Side-chain preferences of a minibinder against a Kordia HPt domain-containing protein

A phenylalanine lay among leucines and isoleucines on the helical face of the target, an HPt domain-containing protein from Kordia, forming a nonpolar patch with a rim of charged side chains. A 63-residue minibinder was modelled with two helices across this face. All structures were predictions, and each verdict on binding was computed from the modelled interface rather than measured.

Target sequence, possibly one domain of the protein: MQLDSPNLSYIKELADGDAEFEASLIAILKKELPKEKEAFLESIRKQNYQNSAAHVHKIKHKISILGLEKSYDFAIAFEEDLKNDNPEQYDTFLKILQNMEEFLTTI

Starting binder: RHNTYAELRKHVRDFEFILNYAKQFVADDPGMAKADRAWYAPIFKNFYRAKATYEGRIAAILS

Predicted structure:
Amino acid sequence: MQLDSPNLSYIKELADGDAEFEASLIAILKKELPKEKEAFLESIRKQNYQNSAAHVHKIKHKISILGLEKSYDFAIAFEEDLKNDNPEQYDTFLKILQNMEEFLTTI
Amino acid sequence: RHNTYAELRKHVRDFEFILNYAKQFVADDPGMAKADRAWYAPIFKNFYRAKATYEGRIAAILS
């Protein structure tokens, strides 16, 4: 699957020129995403796929906020796969998270 | 502005999700220091302000 690239298009739409809000939203993403990623990885290591699905459910909103429309659609399907105890597409989801983290270091 | 009613409602839902999750994230973090909780306070203010702006725009459309 060819992954889309994180971007600020939606964040700037939400902020509508409110620089303090824009900075606050970016700050929350930077603070929370690493902890969410670690919690997701821990759930996968424990093979607790129902809990993994709950983590993906929360993370997918950050995926959408970073303008990742294709990755968001993937995350919806992956969440459902996990509810059915199917982690097969884990590597793709991990790559999405890595792309998000890398992008956030550049801004 | 250019936003439709549906777009404004989506923005409010996104604000609500981000705020509610961040509050949960702070509440669920065992060992969260007082300074870490204080880090979120001005961020919540900015989110409440932005959310209120969008709610006002929705109210203007409905008037």

Each candidate was made from, and compared with, the parent sequence, meaning the best design up to that point. All changes were in the binder, and residues of the target are identified as such.

Asparagine 3 to methionine, together with tyrosine 40 to glutamine, gave a large predicted loss. Asn3 had only grazed target Glu13, whereas Tyr40, in the second helix, had rested against target Ile28 and Lys31 and hydrogen-bonded to target Glu32. The candidate could not be placed reliably, so the missing ring was a plausible cause but an unproven one.

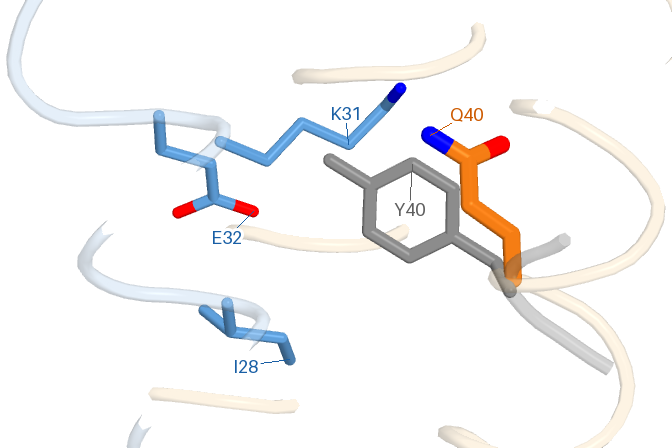
Tyrosine 40 to glutamine, overlaid on the parent pose, with the old side chain gray, the new one orange, and target Ile28, Lys31 and Glu32 blue. Here and below, any dashes link polar atoms that lie close in one sampled model; the description keeps to bonds found in a majority of the models.

With tryptophan 39 to tyrosine and isoleucine 43 to valine, computed binding went down sharply. Both second-helix positions kept their partners, target Ala27 and Lys31 for Tyr39 and target Ser24 and Ile28 for Val43. The contacts therefore did not explain the loss, although the shorter valine may have filled its space less well.

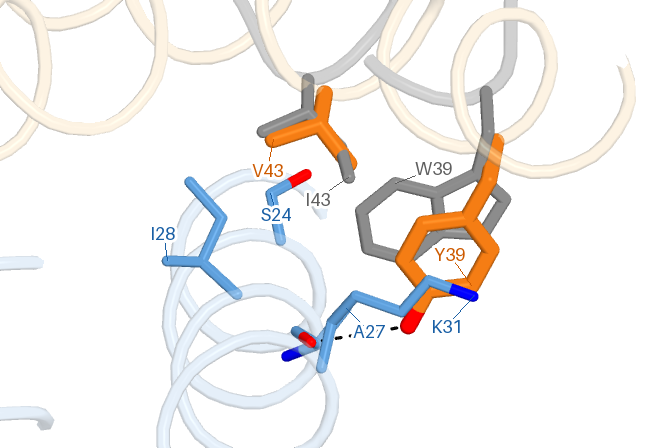
Tryptophan 39 to tyrosine and isoleucine 43 to valine, beside target Ser24, Ala27, Ile28 and Lys31.

The candidate carrying lysine 10 to leucine and asparagine 46 to tryptophan came out far behind in the prediction. Lys10, in the first helix, had hydrogen-bonded to target Tyr10, and Asn46, in the second, to target Ser24 and the backbone of target Glu20. No dependable pose emerged. Tryptophan may have been too bulky, but its effect could not be separated from that of leucine.

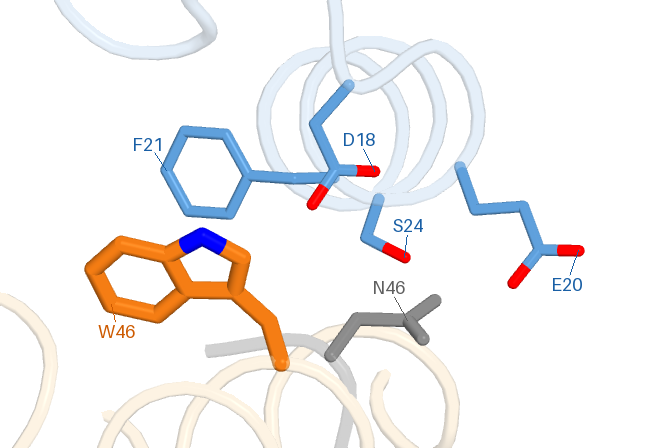
Asparagine 46 to tryptophan, overlaid on the parent pose, near target Asp18, Glu20, Phe21 and Ser24.

Phenylalanine 25 to lysine with phenylalanine 47 to valine produced a large predicted loss. Phe25 had lain against target Glu32 and Lys35, and Phe47 against target Phe21, Ser24, Leu25 and Ile28 in the central patch. The new binding mode was uncertain, though removing both rings probably cost nonpolar packing.

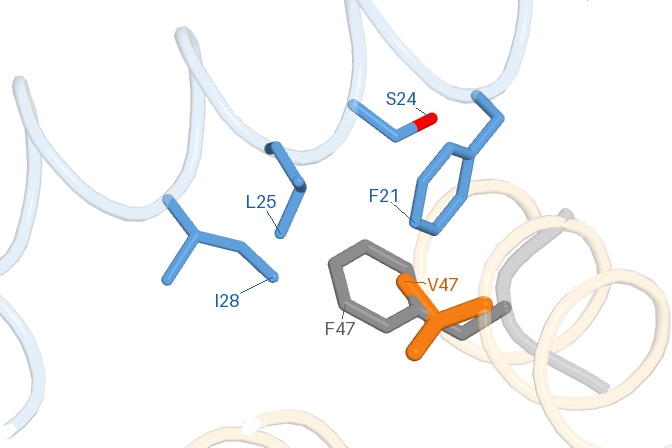
Phenylalanine 47 to valine, with target Phe21, Ser24, Leu25 and Ile28.

When aspartate 14 to isoleucine accompanied tyrosine 40 to glutamine, computed binding fell steeply. Isoleucine could not reproduce the hydrogen bond from Asp14, in the first helix, to target Tyr10, and the model settled on no trustworthy arrangement. Gln40 had now appeared in two heavy losses, although never alone.

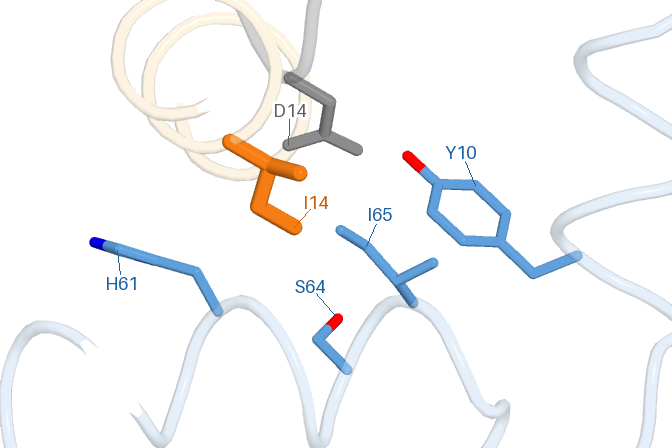
Aspartate 14 to isoleucine, with target Tyr10, His61, Ser64 and Ile65.

Aspartate 14 to glutamate and tyrosine 54 to phenylalanine left computed binding about level. Glu14 retained the hydrogen bond to target Tyr10 and leaned on that ring and on target Leu14. Phe54, in the second helix, lacked the hydroxyl that had bonded to the backbone of target Glu13 and Leu14, and only brushed the surface. Those bonds were either dispensable or offset by the glutamate. The parent sequence was retained.

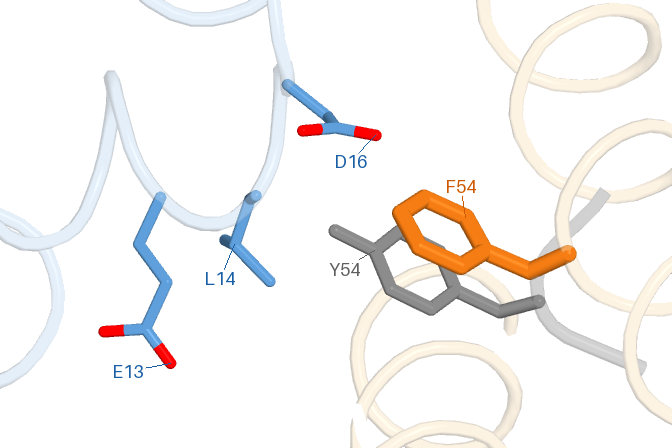
Tyrosine 54 to phenylalanine, near target Glu13, Leu14 and Asp16.

Phenylalanine 17 to glycine and phenylalanine 47 to tyrosine put the candidate far behind in the prediction. Gly17 all but lost contact with target His61. Tyr47 stayed against target Phe21, Leu25 and Ile28, but binder Asn46 lost its bond to the backbone of target Glu20. Glycine may have loosened the first helix, and the added hydroxyl may have suited the nonpolar patch poorly.

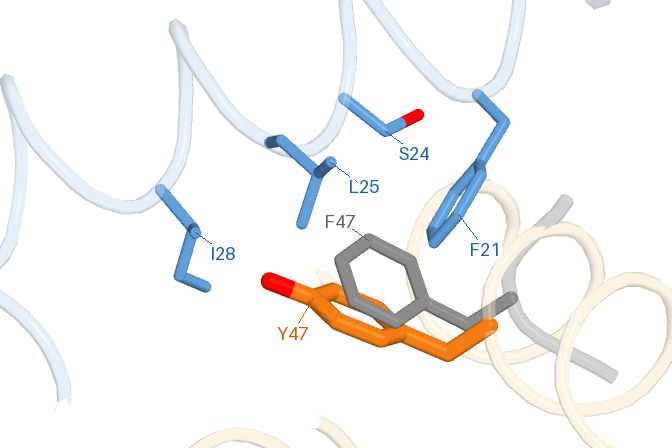
Phenylalanine 47 to tyrosine, among target Phe21, Ser24, Leu25 and Ile28.

For tryptophan 39 to leucine with isoleucine 43 to threonine, the predicted loss was large. Leu39 reached target Ala27 but no longer target Lys31, and binder Tyr54 stopped packing against target Leu14. Thr43 still met target Ser24 and Ile28, but a smaller, more polar side chain was probably a poorer partner for the target's isoleucine.

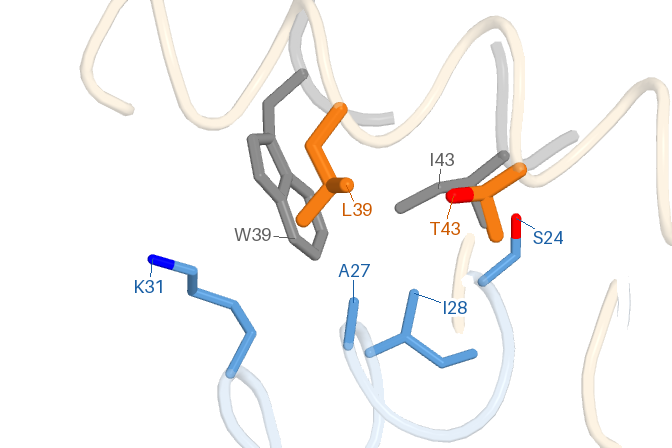
Tryptophan 39 to leucine and isoleucine 43 to threonine, with target Ser24, Ala27, Ile28 and Lys31.

Histidine 11 to phenylalanine and tyrosine 21 to glutamate, both in the first helix, made little difference to the prediction. Phe11 covered target Tyr10, Glu13 and Leu14 as histidine had, without the hydrogen bonds. Glu21 kept contact with target Lys58 but gave up target Glu32 and Glu36. The lost polar contacts thus seemed inessential, and neither change was kept.

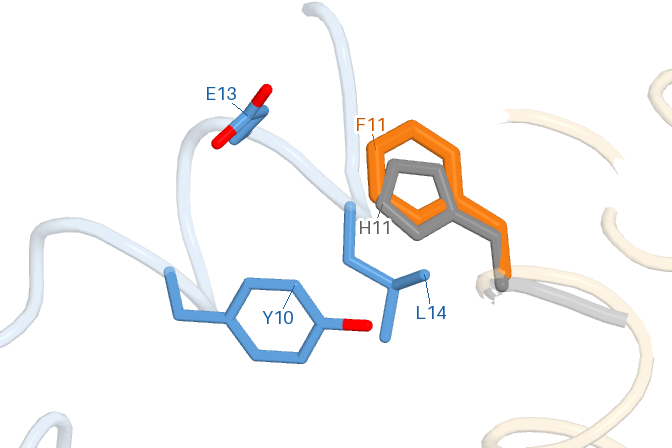
Histidine 11 to phenylalanine, beside target Tyr10, Glu13 and Leu14.

Isoleucine 18 to valine with phenylalanine 47 to tryptophan came out roughly even in the prediction. Trp47 occupied the central patch and hydrogen-bonded to target Ser24, while Val18 touched target Leu14 and Leu25 as well as Ile65. The pose shifted, bringing binder Tyr21 to target His61 and Lys62 but drawing binder His11 off target Tyr10 and Glu13. These effects may have cancelled, and the starting design remained the parent sequence.

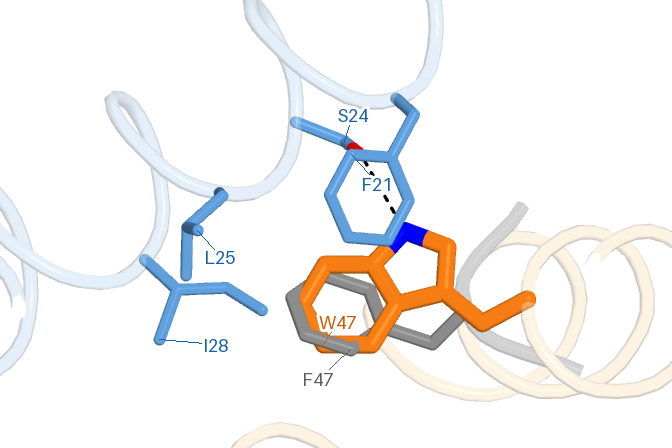
Phenylalanine 47 to tryptophan, with target Phe21, Ser24, Leu25 and Ile28.

After lysine 10 to leucine and aspartate 14 to phenylalanine, computed binding went down by a wide margin. Both original residues had hydrogen-bonded to target Tyr10, which neither new side chain could do. That tyrosine perhaps needed a polar partner here, although the candidate's pose was too uncertain to show it.

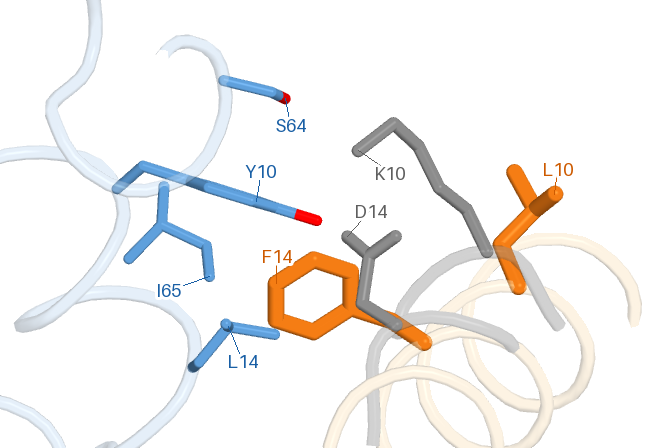
Lysine 10 to leucine and aspartate 14 to phenylalanine, near target Tyr10, Leu14, Ser64 and Ile65.

Asparagine 3 to phenylalanine and phenylalanine 15 to tyrosine gave a predicted gain. Phe3, in the amino-terminal loop, settled against target Asp16, whereas asparagine had hardly reached the target. Tyr15, in the first helix, preserved packing with target Leu14 and Phe21 and added a hydrogen bond to that leucine's backbone. Nearby, binder Phe17 gained target Ile65, while binder His11 lost its packing with target Tyr10 and Glu13. Either change could have been responsible, and both entered the parent sequence.

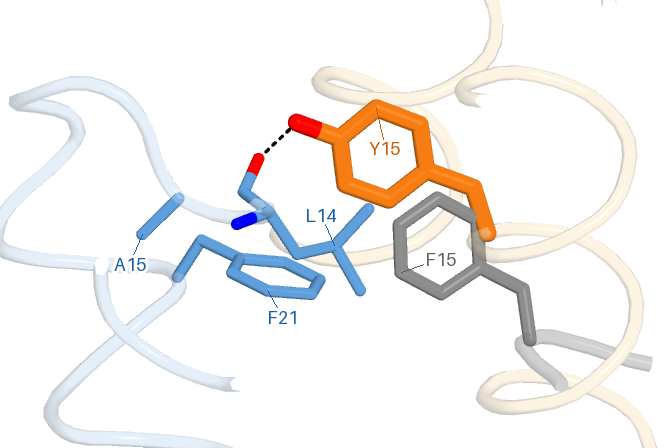
Phenylalanine 15 to tyrosine, beside target Leu14, Ala15 and Phe21.

Histidine 11 to lysine with phenylalanine 47 to asparagine came out behind in the prediction. In a shifted pose, Lys11 exchanged target Glu13 and Leu14 for a salt bridge to target Asp18. Asn47 hydrogen-bonded to target Ser24 but left target Phe21 and Leu25, and binder Phe3 lost target Asp16. The new polar contacts apparently did not repay the lost packing.

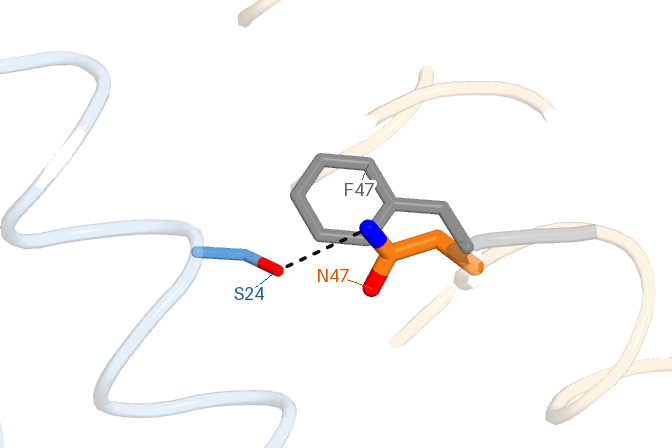
Phenylalanine 47 to asparagine near target Ser24, with the old binder overlaid on the new pose.

With tyrosine 15 to isoleucine and phenylalanine 17 to isoleucine, computed binding went up sharply. Ile15 still lay against target Leu14 and Phe21, without the backbone hydrogen bond, and Ile17 kept target His61 but not Ile65. Elsewhere, binder Phe3 reached target Glu13, and binder Lys10 and His11 regained contact with target Tyr10. The changed residues gained no partners themselves, so their smaller nonpolar side chains may instead have let the first helix seat better. This candidate became the parent sequence.

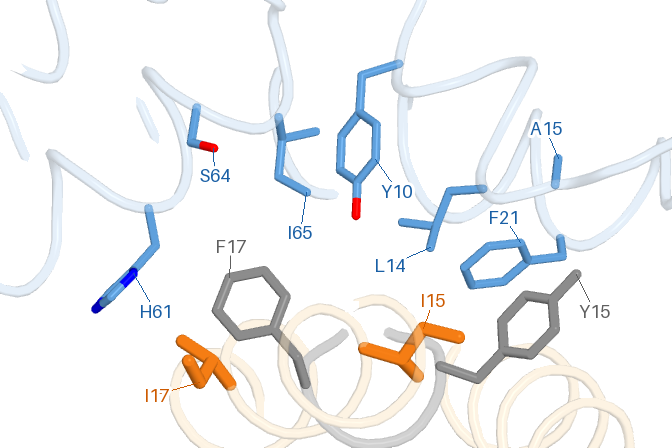
Tyrosine 15 to isoleucine and phenylalanine 17 to isoleucine, with target residues including Tyr10, Leu14, Phe21, His61 and Ile65.

Tryptophan 39 to glutamate and proline 42 to threonine came out ahead in the prediction. Glu39 gave up target Ala27 but stayed against target Lys31, now forming a salt bridge with it. Position 42 made no consistent target contact before or after, although removing proline could have steadied the second helix. Binder Ile18 also gained packing with target Ile28, and binder Tyr40 with target Glu32. Charge pairing and helix stability were both plausible explanations, and both changes were carried forward.

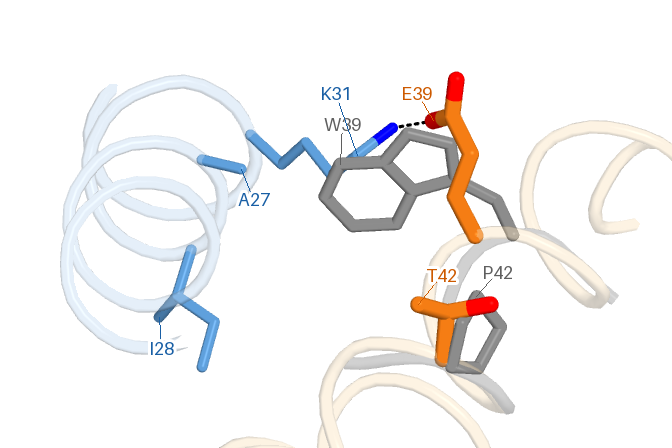
Tryptophan 39 to glutamate and proline 42 to threonine, with target Ala27, Ile28 and Lys31.

Lysine 10 to alanine and tyrosine 54 to threonine left computed binding essentially unchanged. Ala10 lost the hydrogen bond to target Tyr10, and Thr54 no longer held target Glu13 or Leu14. Binder Arg1 and Ile15 also lost contacts. Nothing in the contacts made up for this, suggesting that these interactions contributed little. The parent sequence stood.

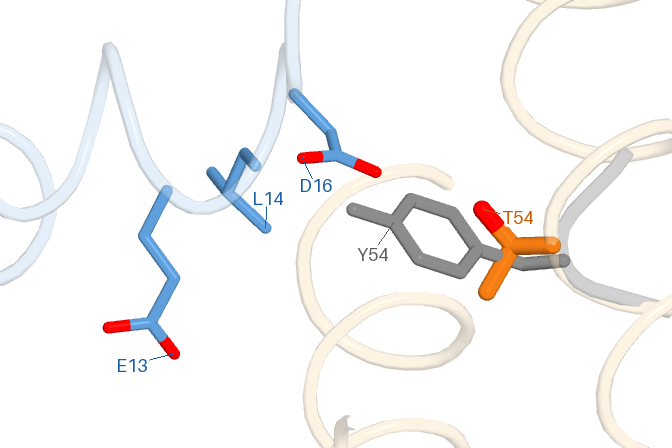
Tyrosine 54 to threonine, near target Glu13, Leu14 and Asp16.

Isoleucine 43 to tryptophan with asparagine 46 to isoleucine brought neither a clear predicted gain nor a loss. Trp43 extended beyond target Ser24 and Ile28 to target Ala27 and Lys31, and Ile46 replaced hydrogen bonds with packing against target Glu20, Phe21 and Ser24. Binder Asp14 picked up target His61 and Ile65 as binder Ile18 lost them. The interface seemed rearranged to no net benefit, and the changes were not adopted.

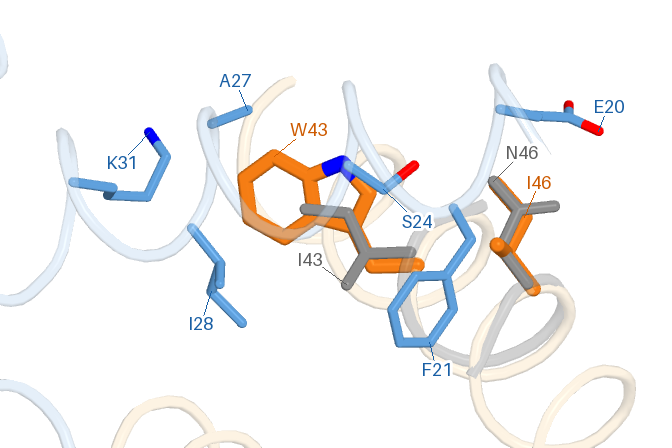
Isoleucine 43 to tryptophan and asparagine 46 to isoleucine, with target Glu20, Phe21, Ser24, Ala27, Ile28 and Lys31.

The best design overall differed from the start in carrying Phe3, Ile15, Ile17, Glu39 and Thr42. It came out far ahead of the start in the prediction, with a confidently modelled interface.

Final binder: RHFTYAELRKHVRDIEIILNYAKQFVADDPGMAKADRAEYATIFKNFYRAKATYEGRIAAILS

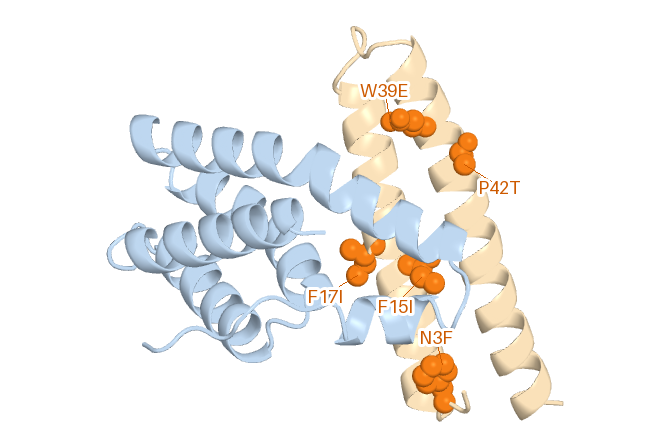
The whole final complex, with the target pale blue, the binder pale orange and the side chains that differ from the start as orange spheres.

Because changes came in pairs, the preferences of single positions remained inferences. The predictions favored a nonpolar core, with binder Ile15, Ile17 and Ile18 spanning target Leu14, Phe21, Ile28, His61 and Ile65, phenylalanine or tryptophan at position 47 over the central patch, and a side chain at least as large as isoleucine at position 43. Around this core they favored an acidic residue at 14 for target Tyr10, glutamate at 39 for target Lys31 and tyrosine at 40 for target Glu32, along with phenylalanine at 3 and threonine in place of proline at 42. Binder positions 10, 11, 21, 46 and 54 each tolerated some replacement, although leucine at 10 and tryptophan at 46 appeared only in heavy losses. The predictions also argued against nonpolar residues at 14, glycine at 17, lysine at 25, glutamine at 40, smaller side chains at 43, and small or hydroxyl-bearing side chains at 47.